# Reading a minibinder's interface with FliJ

The target is a flagellar FliJ family protein from Asaia, or possibly one domain of it.

Target sequence: MTRRTRALLTLIKLQETEKNNAAKALLTIRDVEQRALVALQQTENVMVQEREIAQIGRSELDDFRTWFPIGLNAIGQARETHEQARLGVENARVAALHAAVTHKATQDVFQRRAKERNDLMQRRESAELDELARREWGNETFTS

The starting design is a minibinder of 66 residues: MSKKEELIEFLEDFKKILKKLPQEAWDYYVARGDYEKAERYEKRTEEFVEEVNKMIDEFLEDIRSQ

Backbone model:
Amino acid sequence: MTRRTRALLTLIKLQETEKNNAAKALLTIRDVEQRALVALQQTENVMVQEREIAQIGRSELDDFRTWFPIGLNAIGQARETHEQARLGVENARVAALHAAVTHKATQDVFQRRAKERNDLMQRRESAELDELARREWGNETFTS
Amino acid sequence: MSKKEELIEFLEDFKKILKKLPQEAWDYYVARGDYEKAERYEKRTEEFVEEVNKMIDEFLEDIRSQ
């Protein structure tokens, strides 16, 4: 195995690992984003419930006045958390695509070089068989 | 003032407070010399306030239609 072939196989292995790691990271980051979305939806649902409760009576109205800024802050924090998670998914998706494309490109180079070596070996084998055929004929000629 | 009128007044006053927040976010970061954050957080705050005021307006419509 040549030094160039060994280097290329090492690079393909490294790039396969990087591709797999980026894919795993993407799945993890998508889970984080999904949980952040669910948390955001839950803060919004609590607001709907508190809005309904606030209309029941005086004490519920008074509780709502105290809670409302807290509820809005919770929604705002959950929105920011979800937005940061969404951006993380976008970055991870771009990284995973780049790793996959890079790995494929190196594999294609390796495959092309392997085909070229095989084609060269087959031409050499054909030339050797032709030479052996000439020697068999030539041996008959020179056995004199 | 009725319970209903008190709730309406609270929500209307809260909308006025929220409308000031984008300018306050801008002023905060400009005072610290960070014009990039001033623009970014003013815009984020405007978007949040718009969504919240829409939610408040829907609640006000429900209250007033009773």

The site is almost entirely helical and runs from target E44 to Q84. It mixes hydrophobic side chains (M47, L61, F64, F68, L72, I75) with arginines (R51, R58, R65, R79) and several glutamates.

All structures and binding effects here come from computation, not experiment. Each mutant is made from, and compared with, the best design so far, called the template.

## E6Q and F59D

What happens when binder E6 loses its charge and F59 gains one?

Result: The mutant ranks lower and cannot be placed reliably. In the template, E6 on helix 1 forms salt bridges with target R58 and R65, while F59 on helix 2 rests against target R51, Q55 and F64. Losing either the charge pairing or the ring could be responsible.

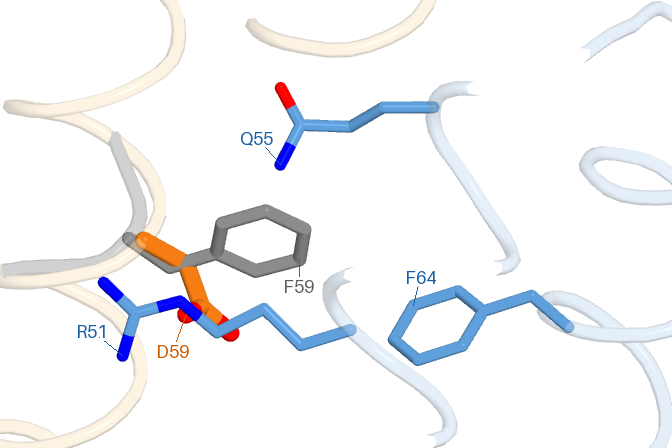
F59D overlaid on the template's pose, with the old side chain gray, the new one orange and target R51, Q55 and F64 blue. Here and below, any dashes link polar atoms that lie close in one sampled model; the description keeps to bonds found in a majority of the models.

## V52F

How does phenylalanine fare in place of V52, on the binder's second helix?

Result: It ranks lower. The valine sits against target L72, and the mutant has no dependable pose. A ring may be too bulky for a space that suits a small branched side chain.

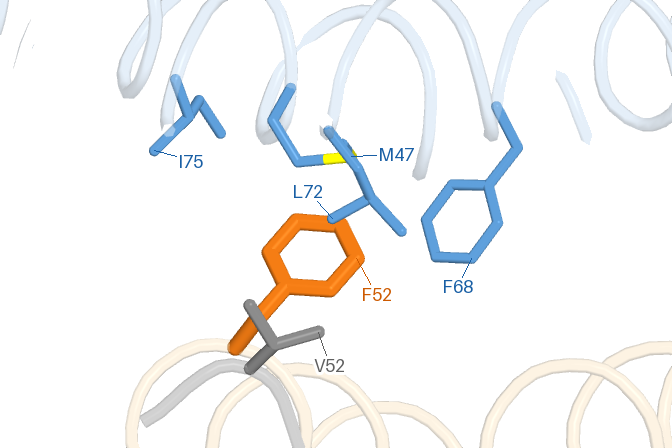
V52F overlaid on the template's pose, with target M47, F68, L72 and I75.

## E6L and F48A

What if binder E6 becomes leucine and F48 becomes alanine?

Result: This pair ranks lower, and its placement is uncertain. Leucine cannot form E6's salt bridges to target R58 and R65, and alanine lacks the ring that covers target G76 and R79. The two effects cannot be separated.

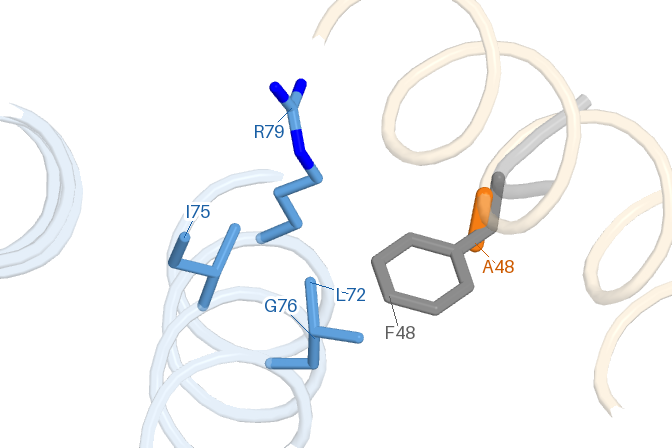
F48A overlaid on the template's pose, with target L72, I75, G76 and R79.

## L7V and E58W

Where does a binder with valine at 7 and tryptophan at 58 rank?

Result: Lower than the template, with no trustworthy pose. L7 nestles against target L61 and F64, whereas E58 only grazes target R51. The shorter valine may fail to reach its hydrophobic partners, though the bulky tryptophan could also interfere.

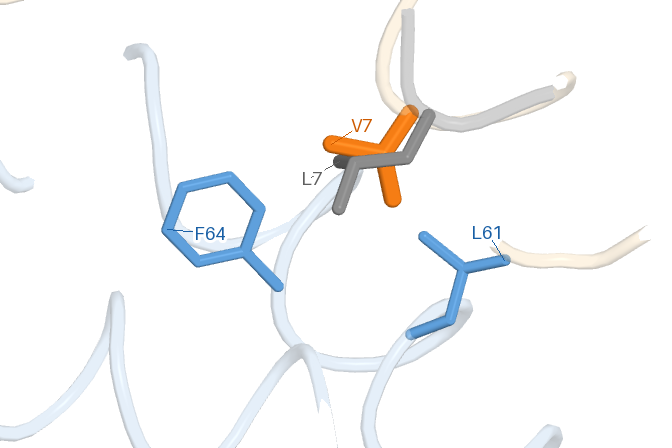
L7V overlaid on the template's pose, with target L61 and F64.

## K3L and E51A

What comes of making two charged binder residues, K3 and E51, nonpolar?

Result: The mutant ranks higher and becomes the template. L3 keeps lysine's contacts with target G57, R58 and L61, plausibly sparing the binder a repulsion from that arginine. A51 gives up a salt bridge to target R79, so that bridge appears dispensable. Neither mutation can take sole credit from this comparison.

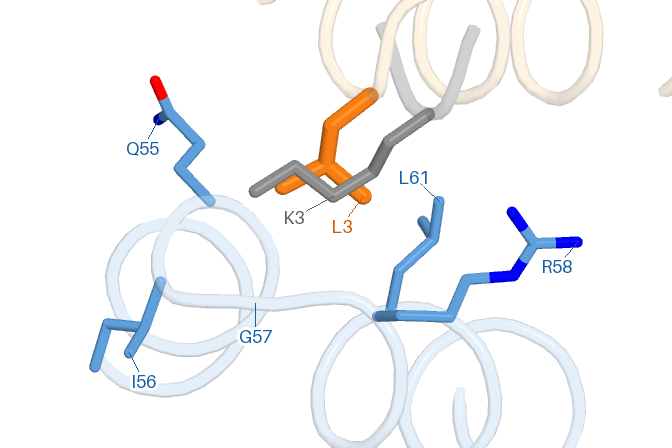
K3L beside target Q55, I56, G57, R58 and L61.

## I56W

How does the binder's second helix take to tryptophan at 56?

Result: The design ranks far lower. I56 touches target F68 in the template, and no reliable arrangement emerges with tryptophan. Its large double ring probably crowds the hydrophobic middle of the interface.

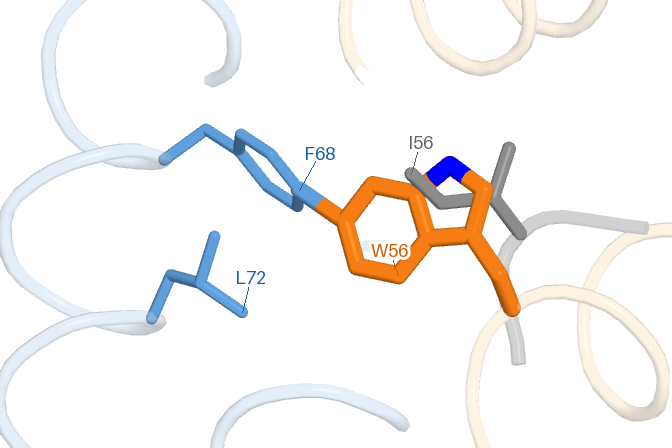
I56W beside target F68 and L72.

## R40Y

Does it matter whether binder position 40 holds arginine or tyrosine?

Result: With tyrosine the design ranks far higher, and R40Y is carried forward. R40 has no lasting target contact, but Y40 hydrogen-bonds to target Q84. Binder R44, F48 and M55 also gain packing against target E83, I75 and F68, respectively, suggesting that the whole second helix settles more closely.

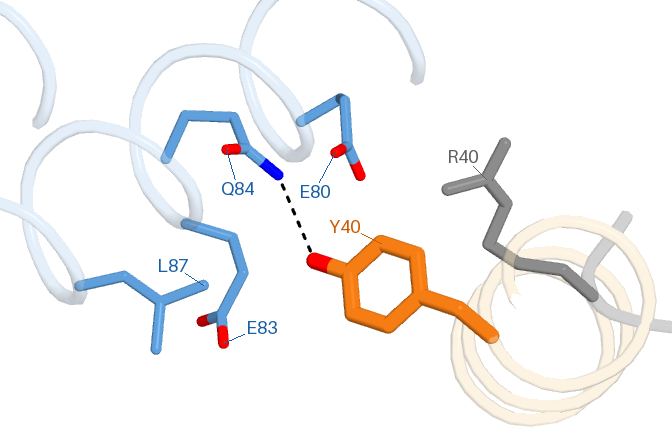
R40Y beside target E80, E83, Q84 and L87.

## D62L

And if leucine replaces D62, late in the binder's second helix?

Result: The rank is about the same, and the template stays. Neither residue holds a steady target contact in this comparison, which may explain the indifference. Binder Q66 loses its hydrogen bond to target Q55 at no evident cost.

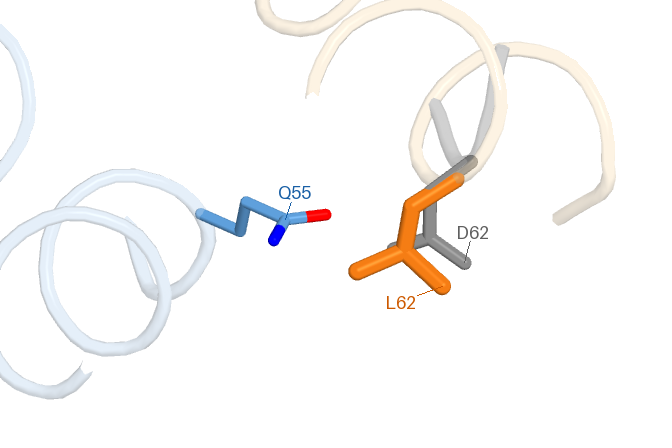
D62L shown with target Q55.

## F14Q

What follows when aromatic F14, on the binder's first helix, becomes polar glutamine?

Result: F14Q ranks higher and joins the template. Phenylalanine contacts target F68, P69 and L72, while glutamine keeps only F68. Elsewhere, binder L7 gains target A54 and Q55, and binder L18 reaches target L72, although binder M55 and I56 leave target F68. Removing the ring may let helix 1 seat better.

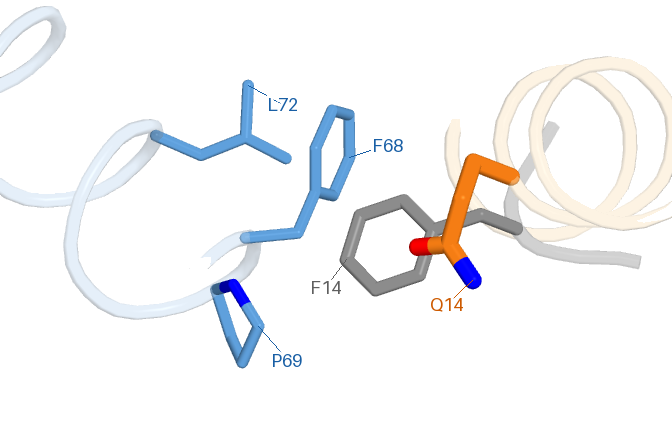
F14Q beside target F68, P69 and L72.

## L7S and E47R

How does the binder respond to serine at 7 plus a charge reversal at 47?

Result: It ranks far lower, without a credible pose. Small, polar serine is unlikely to replace L7's packing against target A54, Q55, L61 and F64. E47 only brushes target R79, but an arginine there could be repelled, so both mutations may contribute.

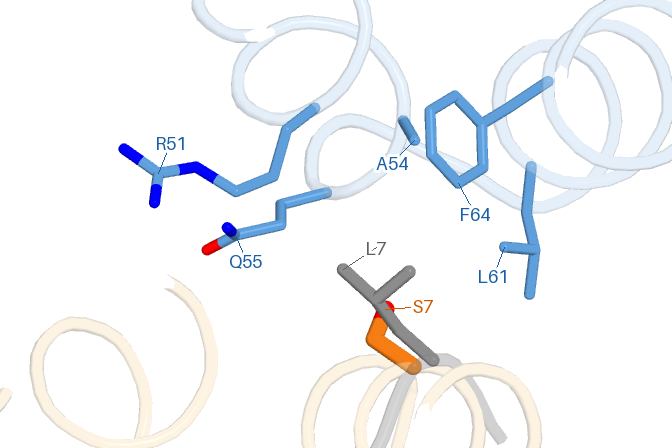
L7S beside target R51, A54, Q55, L61 and F64.

## F59K

What does exchanging the ring of binder F59 for lysine do?

Result: The mutant ranks far lower. F59 lies against target M47, V48 and R51; lysine retains only R51 and adds a salt bridge to target E52. Binder D62 loses a bridge to target R51 present in this template, and binder L3 and L7 each shed a contact. One new charge pair seems poor compensation for the lost packing.

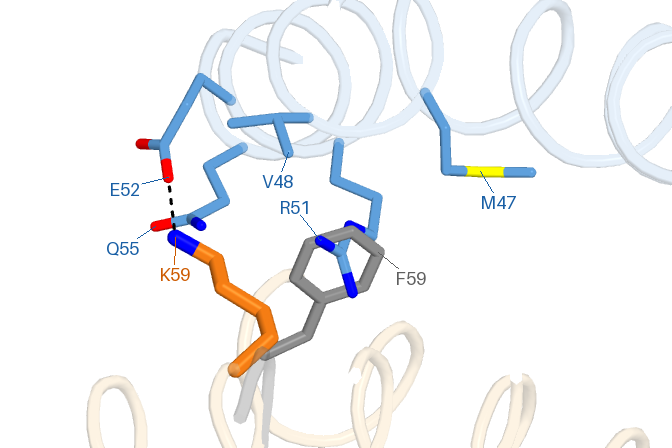
F59K beside target M47, V48, R51, E52 and Q55.

## E6W

Where does tryptophan at binder position 6 leave the design?

Result: Far lower in rank, and with no settled placement. E6 pairs with target R58 and R65 and touches target L61. Tryptophan offers more surface but no negative charge, so lost salt bridges, perhaps with added crowding, are the likely cause.

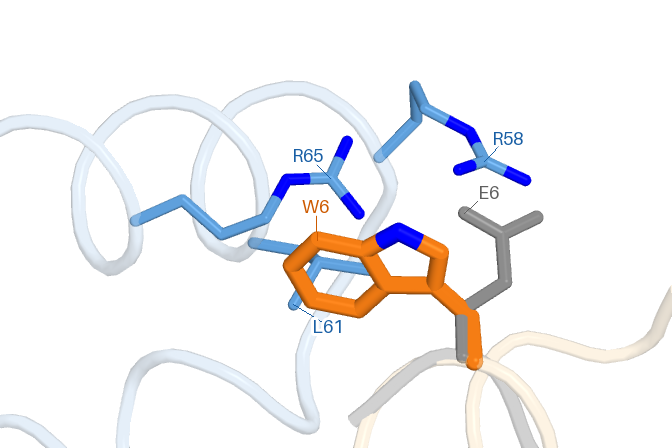
E6W overlaid on the template's pose, with target R58, L61 and R65.

## L3K and M55L

What if lysine returns to binder position 3 while M55 becomes leucine?

Result: Together they rank lower. K3 keeps leucine's contacts and adds a hydrogen bond to the backbone of target Q55, but brings positive charge beside target R58. L55 loses methionine's packing with target E44 and M47 and merely skims target R51 and I75. Either change might explain the drop.

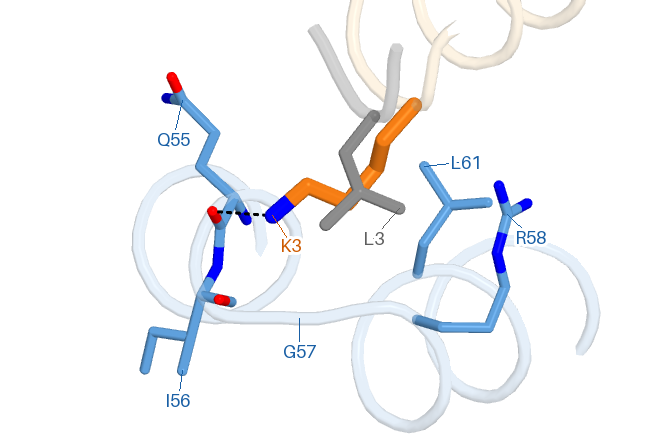
L3K beside target Q55, I56, G57, R58 and L61.

## I63R

How does arginine compare with isoleucine at binder position 63, near the end of helix 2?

Result: Arginine ranks lower. I63 leans on target R51, whereas R63 forms a salt bridge with target E52 and a hydrogen bond with target Q55. Meanwhile binder F59 leaves target M47 and V48, and binder D62 loses its bridge to target R51. Those losses apparently outweigh the new polar contacts.

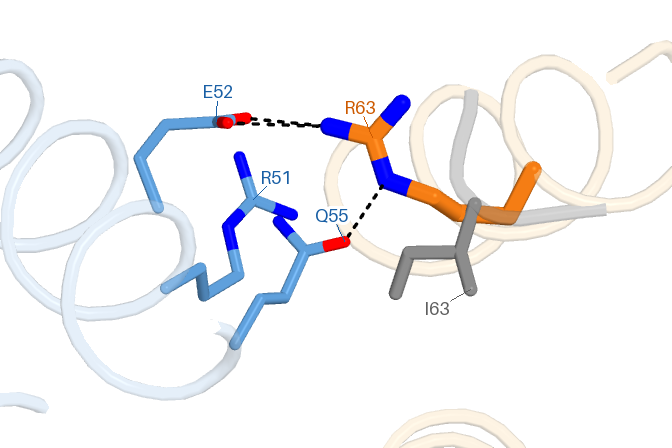
I63R beside target R51, E52 and Q55.

## L3H

What is the effect of histidine at binder position 3?

Result: The rank hardly moves, so L3 is retained. Histidine trades contacts with target R58 and L61 for packing against target Q55 and a hydrogen bond to its backbone, while still touching target G57. The position does not seem to require a strongly hydrophobic residue.

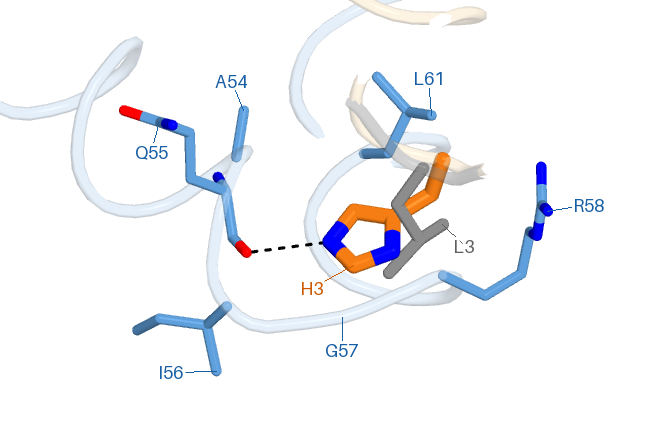
L3H beside target A54, Q55, I56, G57, R58 and L61.

## E6K and Q66I

What happens with lysine at binder position 6 and isoleucine at the C-terminus?

Result: The pair ranks far lower, and its pose is unresolved. Lysine puts a positive charge where E6 meets target R58 and R65, and isoleucine's side chain cannot make Q66's hydrogen bond to target Q55. D62L loses that bond harmlessly, so suspicion falls on E6K, although it is not tested alone.

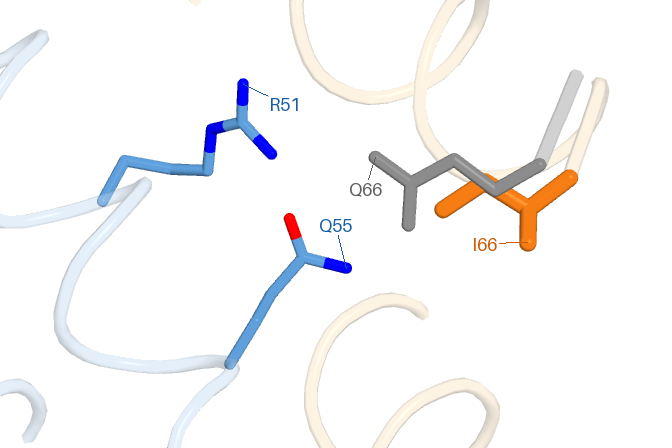
Q66I overlaid on the template's pose, with target R51 and Q55.

## M55L

How does the binder mutation M55L fare by itself?

Result: It ranks about level with the template, which keeps M55. Leucine holds the contact with target M47 and drops the one with target E44. This points to lysine at 3 as the likelier liability in the earlier pairing with L3K.

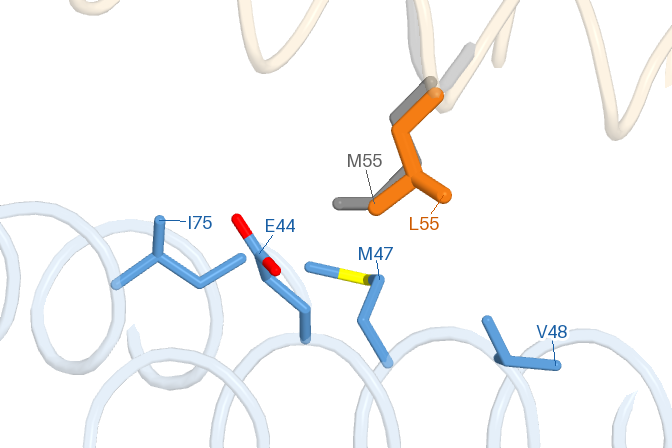
M55L beside target E44, M47, V48 and I75.

## Q14L

What if binder Q14 gives way to leucine, similar in size but nonpolar?

Result: The design ranks far lower. Both residues touch target F68, so the local contacts do not explain the difference. Farther away, binder F59 loses target M47 and V48, and binder I63 loses target R51, which hints at a shift in how the binder sits.

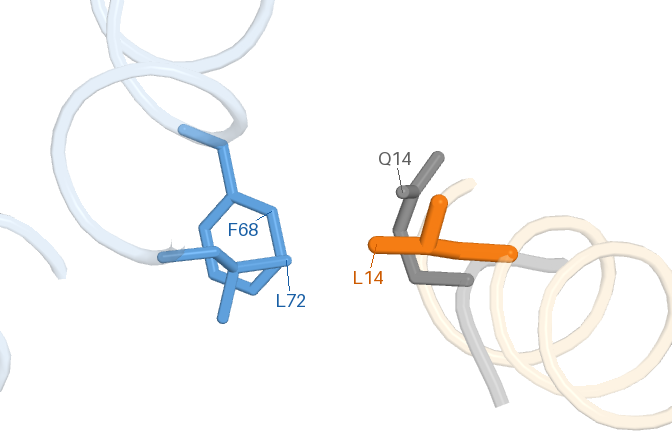
Q14L beside target F68 and L72.

## A51Y

How does tyrosine do in place of the small A51 on the binder's second helix?

Result: A51Y ranks lower. Alanine scarcely reaches target R79, while tyrosine lies against it and hydrogen-bonds to target E44. Binder M55 and I56 gain packing too, although binder R44 loses target E83. The contacts offer no clear reason for the decline.

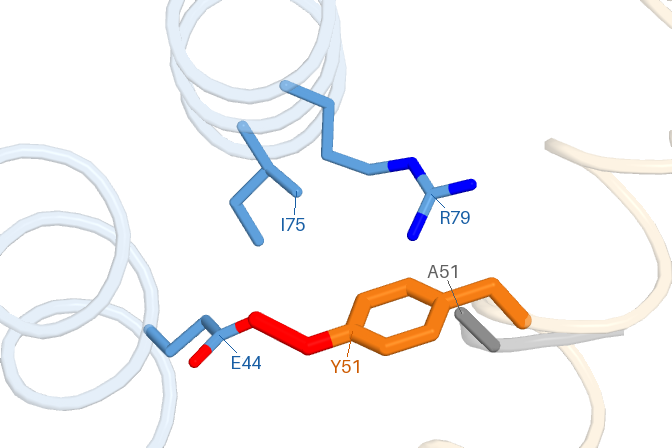
A51Y beside target E44, I75 and R79.

## The final design and what the target wants

The best design carries K3L, F14Q, R40Y and E51A. It ranks far higher than the start, and its interface is predicted with confidence.

Final sequence: MSLKEELIEFLEDQKKILKKLPQEAWDYYVARGDYEKAEYYEKRTEEFVEAVNKMIDEFLEDIRSQ

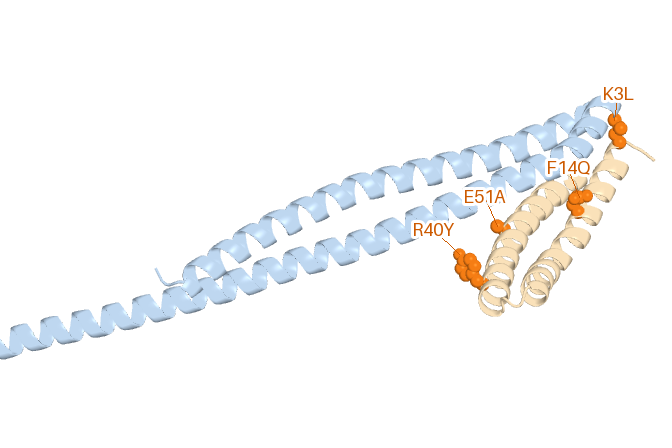
The final complex, with the target pale blue, the binder pale orange and side chains that differ from the start as orange spheres.

On binder helix 1, the predictions favor an acidic residue at 6, facing target R58 and R65, and hydrophobic L7, F10, L11 and L18 along target L61, F64, F68 and L72. Position 3 accepts leucine or histidine, while lysine appears less suitable. At 14, glutamine is preferred to both phenylalanine and leucine.

On helix 2, they favor tyrosine over arginine at 40, although its hydrogen bond to target Q84 does not persist in the final model. Binder R44 pairs with target E80, F48 covers target L72, I75 and G76, and the ring of F59 lies on target M47, V48 and R51. Alanine suffices at binder position 51, and methionine or leucine serves at 55.

The predictions argue against large aromatics at binder positions 51, 52 and 56, against removing the acid at 6, and probably against shrinking L7 or F48. They also disfavor positive charge at 59 or 63, where keeping the hydrophobic packing ranks higher than gaining a salt bridge to target E52.